# Designing a minibinder against a YlxR domain-containing protein

A histidine, the site's only aromatic residue, sits in a loop of the target, a YlxR domain-containing protein from Microbacteriaceae. The site also takes in helical surfaces and the C-terminal tail.

Target sequence: MIHVRTCIGCRIRADSSLLLRVVARDGEVLPDPSATLVGRGAWVHPTIECLESAAKRRAFGRALRVTEALDLHNLTEVVKQKTVGISSEIPQPKG

Starting binder, an 88-residue design with four helices: QSEAERIIRLSARALRRILEEGRVKNLTEDERRIIRIVANEFERNAASMSARLARHIFISMLFRMSRSKARKAVKAFKKLFEEELAAQ

The two are predicted to dock like this:
Amino acid sequence: MIHVRTCIGCRIRADSSLLLRVVARDGEVLPDPSATLVGRGAWVHPTIECLESAAKRRAFGRALRVTEALDLHNLTEVVKQKTVGISSEIPQPKG
Amino acid sequence: QSEAERIIRLSARALRRILEEGRVKNLTEDERRIIRIVANEFERNAASMSARLARHIFISMLFRMSRSKARKAVKAFKKLFEEELAAQ
Repeated sequence: MIHVRTCIGCRIRADSSLLLRVVARDGEVLPDPSATLVGRGAWVHPTIECLESAAKRRAFGRALRVTEALDLHNLTEVVKQKTVGISSEIPQPKG
Repeated sequence: QSEAERIIRLSARALRRILEEGRVKNLTEDERRIIRIVANEFERNAASMSARLARHIFISMLFRMSRSKARKAVKAFKKLFEEELAAQ
């Protein structure tokens, strides 16, 4: 079964296997890669670009139904650690 | 537009060759499946997919692999992509 979710960063629909579930805990946004953590979740591409876009639009608070500011430090570090040393894989078109 | 489409189609071929030619050893079934999903997405949607979206999908694939497998996959992908490009 294909489960489609919308990335809260870029707002594009994607197979949920290509997205990262996140949850709010104690004022933080935590990654939930196995999608097993209790509570309301949101879905986002595990890329710095999509995390930053979601943060700029306050999409984490809206999607997770929390009104306090949410700390994204842990989530951002997990994504950086996984992706920084493996950078940049599809060449950009010219122009 | 057609350059992005061509790049995305070549990327799909490179990903399939990783699987077909065994360029990354000891991939789990889940890792093979995610690579296949991404290759299919690229091939099926190359004409309408932006380069930005293709990059997000590729990075998401790597996130689902173990760190060591992801490094090996990127190395194999880069080599195979250059081979596909040169054969054009």

All complexes here are modeled, and the binding outcomes are predicted from them rather than measured. Each round changes the reference, the best binder so far.

## Round 1

Which way would binding move with I to S at position 34 and I to Y at position 59? Binder I34 touches target S17 and L18, while I59 meets target T47 and T83.

Downward, the prediction says. S34 barely reaches L18, and Y59 shifts to hydrogen-bond with the backbone of target I86 and S88. The new bonds may not repay the lost packing.

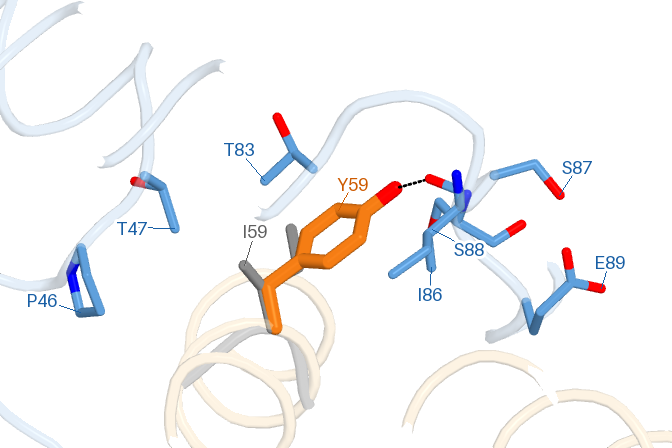
I to Y at position 59 near target T47, T83 and I86, with the old side chain gray, the new one orange and target residues blue. The close-ups each come from a single predicted structure, whose polar contacts are dashed; the description keeps to bonds found in a majority of the models.

## Round 2

Would L to P at position 53 and K to M at position 78 loosen the grip? Binder L53 rests on target I12; K78 has no steady partner.

Yes, the predicted grip loosens. M78 reaches target P91, but contacts with target I12 and H45 disappear. Proline may distort the binder's third helix.

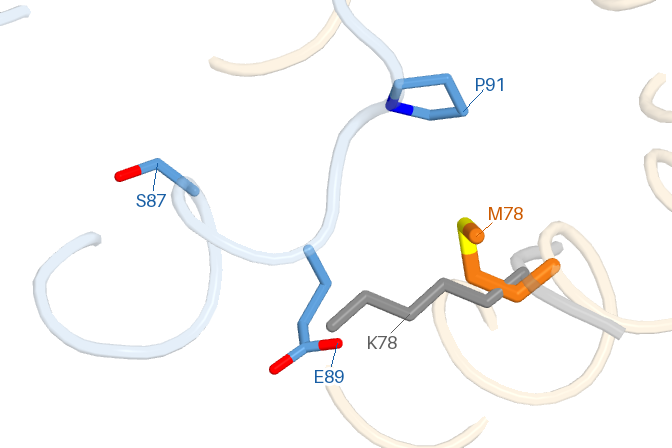
K to M at position 78 near target E89 and P91.

## Round 3

F to Y at position 42 with L to A at position 53: good idea or bad? The old residues touch target I90 and I12, respectively.

Neither, really: predicted binding holds steady, and the reference stays. Both contacts vanish, which suggests that neither is essential.

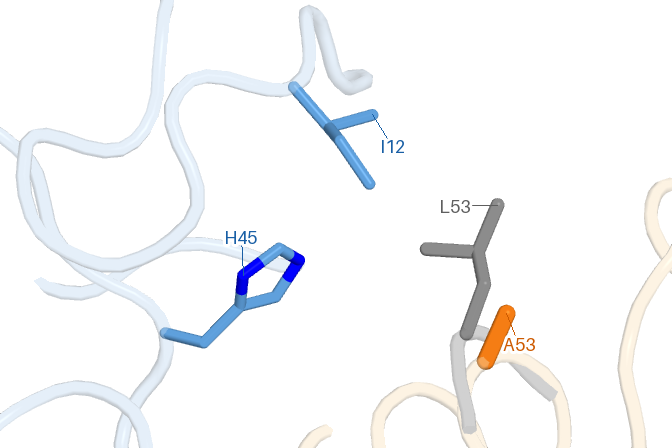
L to A at position 53 near target I12 and H45.

## Round 4

Do S to I at position 60 and V to H at position 74 enhance affinity, reduce it or leave it alone? Binder S60 lies against target L18 and P46, hydrogen-bonding to the L18 backbone; V74 touches target I86 and E89.

They sharply reduce predicted affinity. No reliable bound arrangement emerges, so crowding by isoleucine is only a guess.

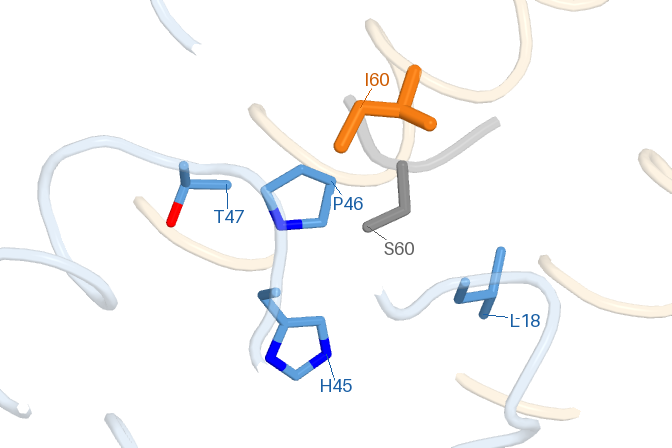
S to I at position 60 near target L18 and P46.

## Round 5

Where would binding go with A to Y at position 54 and R to K at position 67? Binder A54 grazes target I90, and R67 hydrogen-bonds to the backbone of target Q81.

Far upward, by prediction, and this becomes the reference. Y54 lies against target I90 and P93, while K67 keeps the backbone bond. A ring covering the nonpolar tail is the likelier cause, though the changes are not tested separately.

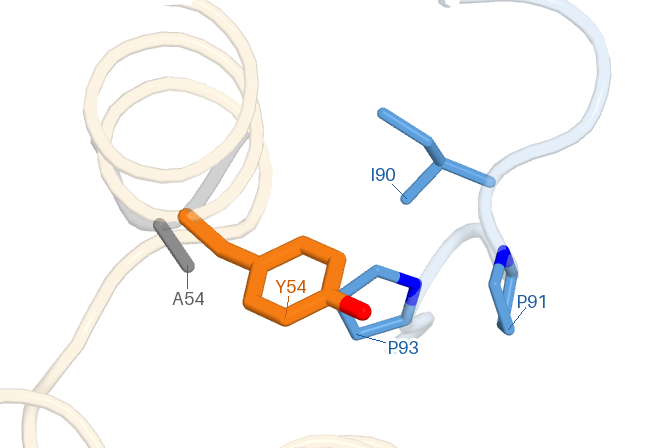
A to Y at position 54 near target I90, P91 and P93.

## Round 6

Would the binder lose grip with R to K at position 55, S to V at position 60, F to S at position 63 and V to Y at position 74? Binder R55 forms a salt bridge with target E49, and F63 nestles among target L20, P46, V78, V79, K82 and T83. Binder S60 and V74 sit as before.

Yes, the modeled grip is far weaker, with no dependable placement on the target. Removing the ring from its largely nonpolar pocket is one plausible cause among several.

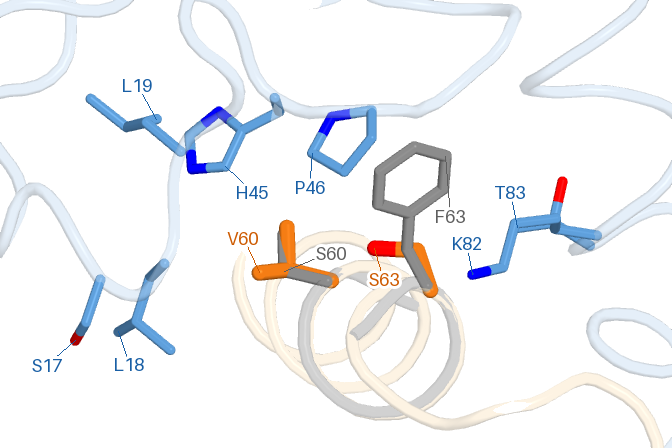
F to S at position 63 and S to V at position 60, laid onto the earlier design's pose near target L18, P46 and K82.

## Round 7

Is pairing H to T at position 56 with S to Y at position 60 a good idea? Binder H56 contacts target H45, T47, E49 and C50, one helical turn from where S60 meets target L18 and P46.

A bad idea: predicted binding drops steeply, and the complex is too uncertain to read. Tyrosine may be too bulky, or the histidine's contacts may be missed.

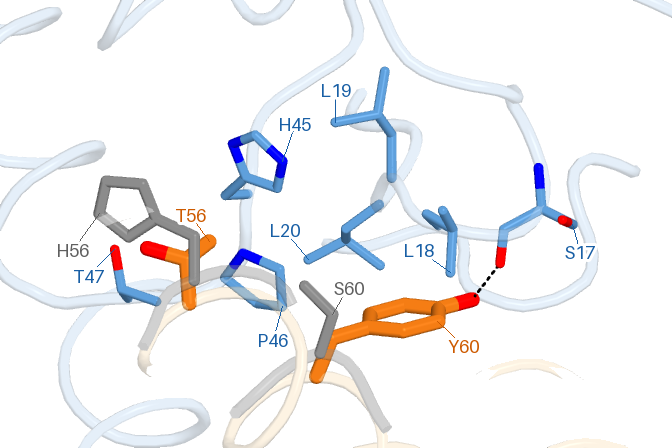
S to Y at position 60 and H to T at position 56 near target L18, H45 and P46.

## Round 8

How should I to M at position 7 with K to E at position 78 be classed? Binder I7 touches target P93, and K78 now forms a salt bridge with target E89.

As neutral in the prediction, so neither is kept. M7 still touches P93, while E78 puts like charges together. The salt bridge may be worth little, as is common for exposed pairs.

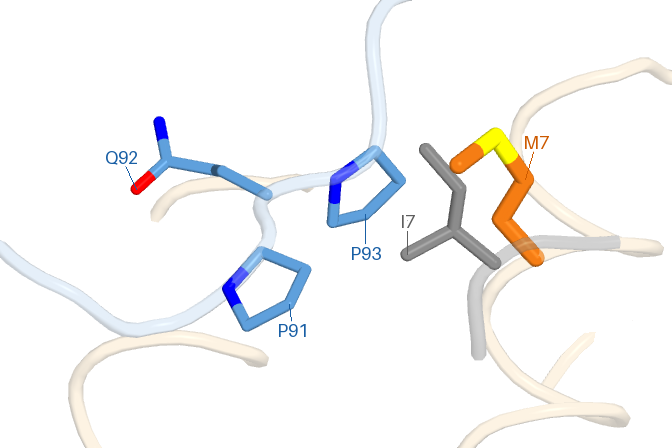
I to M at position 7 near target P91, Q92 and P93.

## Round 9

If the reference acquires I to V at position 34 and F to I at position 58, which way does binding move? The old residues touch target S17 and I90, respectively.

Upward, the model predicts, and both carry forward. V34 only brushes the target, and I58 keeps the I90 contact. Binder I7, I37 and Y54 gain contacts with target Q92, D15 and P91, respectively, though some others fade. Smaller side chains may let the helices settle differently.

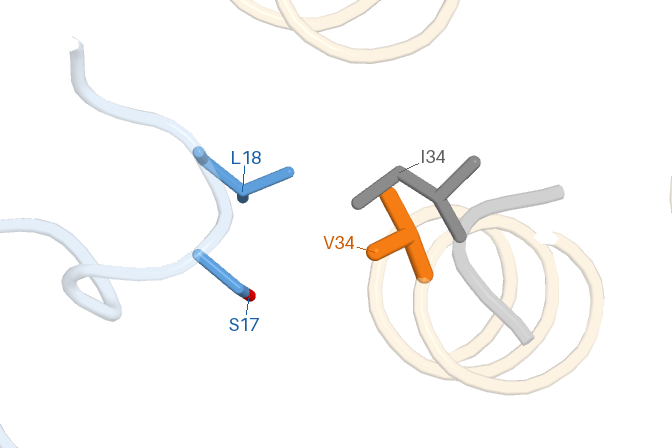
I to V at position 34 near target S17 and L18.

## Round 10

Would E to R at position 20 and S to G at position 60 cost any grip? Binder E20 has no steady partner; S60 still bonds to the backbone of target L18.

No, the predicted grip is about the same, and the reference stands. R20 finds no partner, and G60 only skims target S17, L18 and P46. Smallness seems to matter more here than the hydrogen bond.

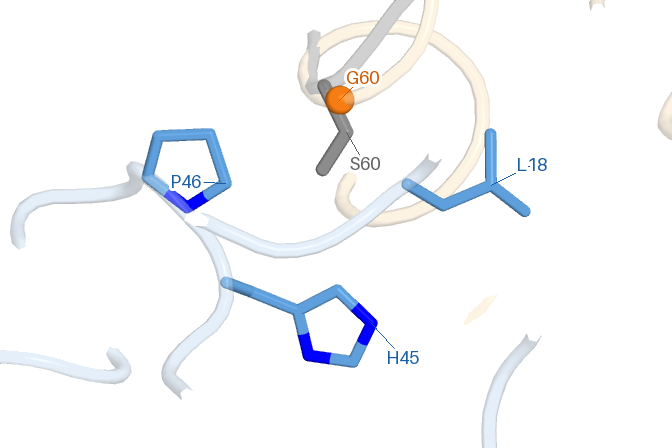
S to G at position 60 near target L18, H45 and P46.

## Round 11

Good or bad for binding: Y to A at position 54 with R to N at position 64? Binder Y54 covers target P91 and P93, hydrogen-bonding to the P91 backbone; R64 bonds to the backbone of target S17.

Bad, with a large predicted drop. A54 loses the tail, N64 makes only glancing contact, and the salt bridge to target E49 goes. Losing the ring probably matters, consistent with round 5.

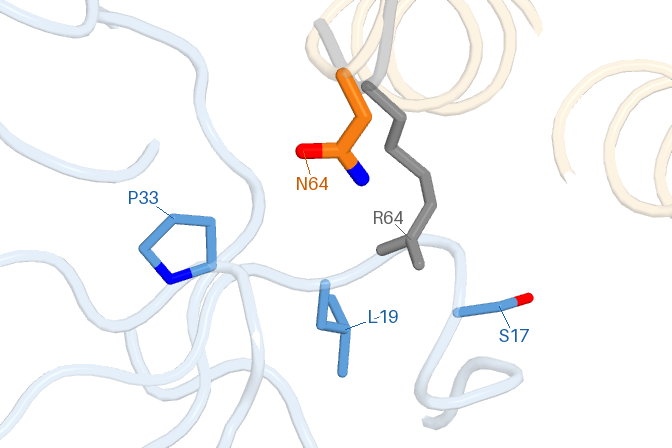
R to N at position 64 near target S17, L19 and P33.

## Round 12

Is I to G at position 37 with V to I at position 38 enhancing, reducing or neutral? Both second-helix residues touch target L18, and I37 also meets target D15.

Strongly affinity-reducing, as computed. I38 keeps its contact, but G37 has none. Glycine removes packing surface and may also weaken the helix.

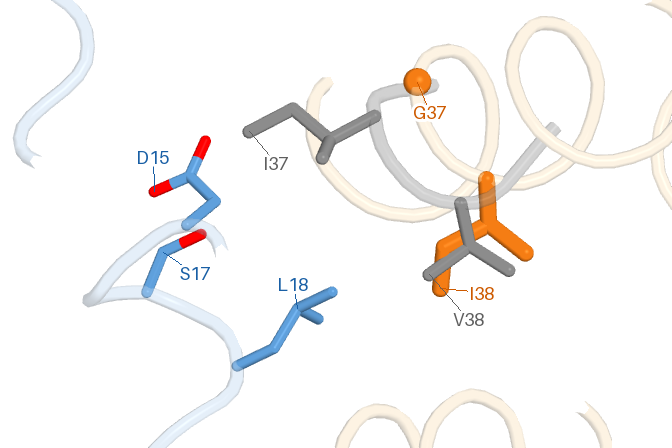
I to G at position 37 and V to I at position 38 near target D15 and L18.

## Round 13

Where does binding head after Y to F at position 54 and L to K at position 62? Binder Y54 holds target P91 and P93, and L62 leans on target I86.

Steeply downward in the model. F54 touches target I90 and P93 but lacks the hydroxyl that bonds to P91, and K62 sets a charged residue against nonpolar I86. The bridge to target E49 also disappears. Either change could be responsible.

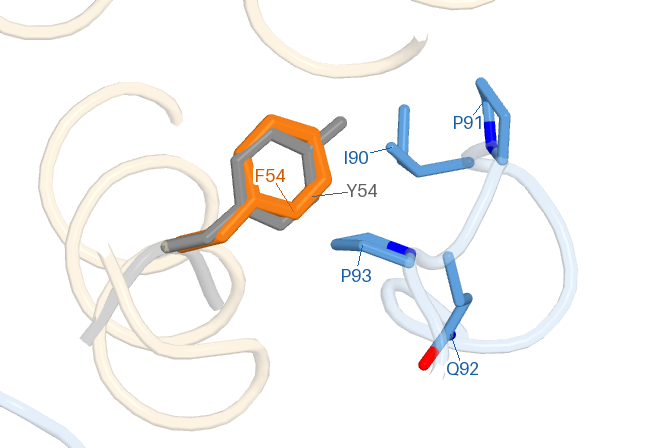
Y to F at position 54 near target I90, P91 and P93.

## Round 14

Would the grip slacken with I to M at position 7, S to G at position 60, K to R at position 78 and F to Y at position 81? Binder I7 spans target P91 to P93, S60 meets target L18 and P46, K78 grazes target E89, and F81 touches target P91.

No, it is predicted to tighten, giving a new reference. M7 and Y81 keep their contacts, G60 touches lightly, and R78 bonds to the E89 backbone while resting on P91. Arginine's reach may help, but its effect is not isolated. Binder Y54 loses its hydrogen bond, so that bond appears dispensable.

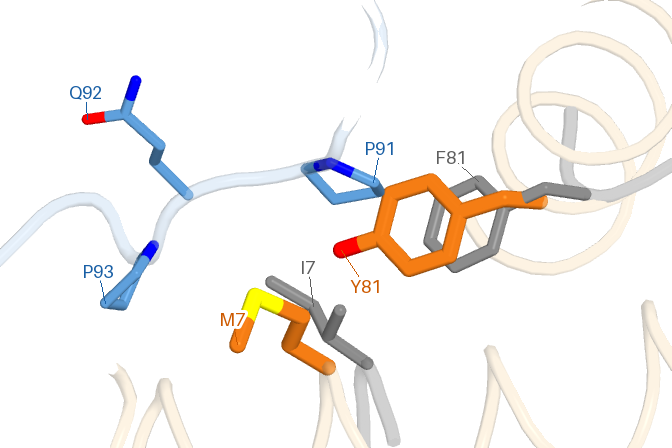
I to M at position 7 and F to Y at position 81 near target P91, Q92 and P93.

## Round 15

What about V to W at position 34 with Y to G at position 81: good idea or bad? Binder V34 brushes target S17 and L18; Y81 lies on target P91.

Bad: expected binding falls sharply. W34 hardly reaches S17, and G81 leaves the target. Trading a ring against proline for a flexible glycine plausibly costs both packing and helix stability.

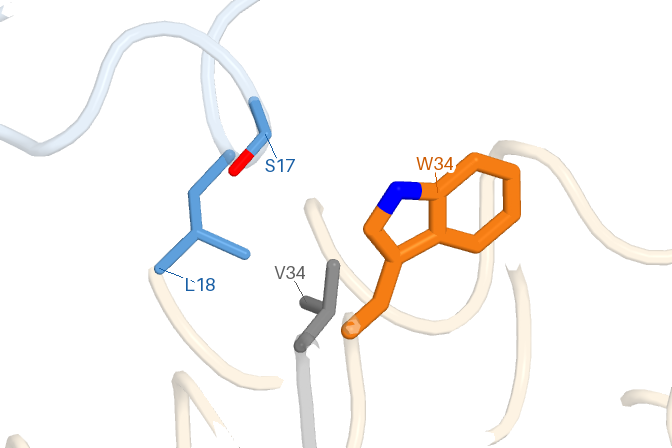
V to W at position 34 near target S17 and L18.

## Round 16

Which class fits M to Y at position 61 with R to N at position 64? Binder M61 skims target L18, and R64 bonds to the backbone of target S17.

Neutral, by prediction, so the reference remains. Both new residues touch only lightly, and the S17 bond is lost. This points toward position 54 as the main source of the drop in round 11.

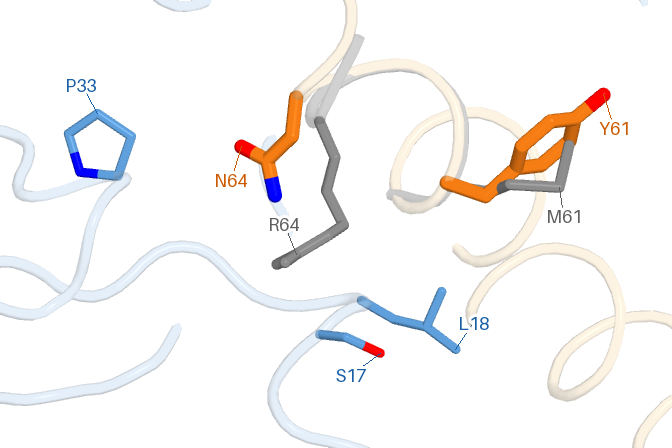
R to N at position 64 and M to Y at position 61 near target S17, L18 and P33.

## What does this target want from a binder?

The best design comes from round 14, includes the changes of rounds 5 and 9, and is predicted to bind far better than the start.

Final sequence: QSEAERMIRLSARALRRILEEGRVKNLTEDERRVIRIVANEFERNAASMSARLYRHIIIGMLFRMSKSKARKAVKAFRKLYEEELAAQ

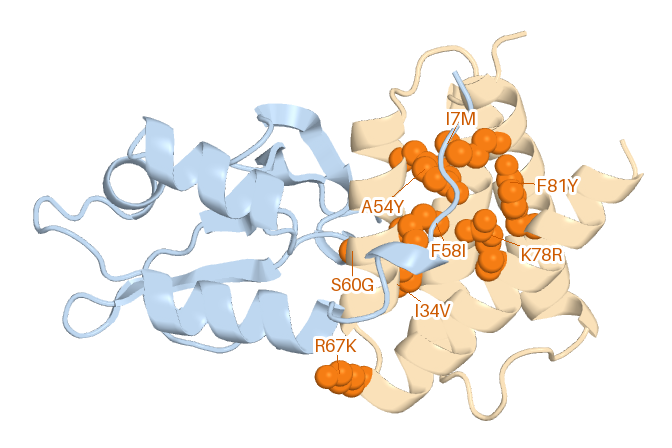
The final complex, with the target pale blue, the binder pale orange and side chains that differ from the start as orange spheres.

The predictions favor nonpolar and aromatic cover for the target's tail, from I90 to P93. Tyrosine at binder position 54 has the strongest support, accompanied by M7, I58, I59, F77 and Y81, while R78 bonds to the tail's backbone.

Along the third helix, the favored designs keep binder R55 paired with target E49, H56 against the target's H45 loop, and F63 among target L20, P46 and V79. They have serine or glycine at position 60, and retain nonpolar I37 and L62.

The predictions argue against bulk at position 60, proline at 53, lysine at 62, and glycine at 37 or 81. Each is tested alongside other changes, so these cautions are inferences.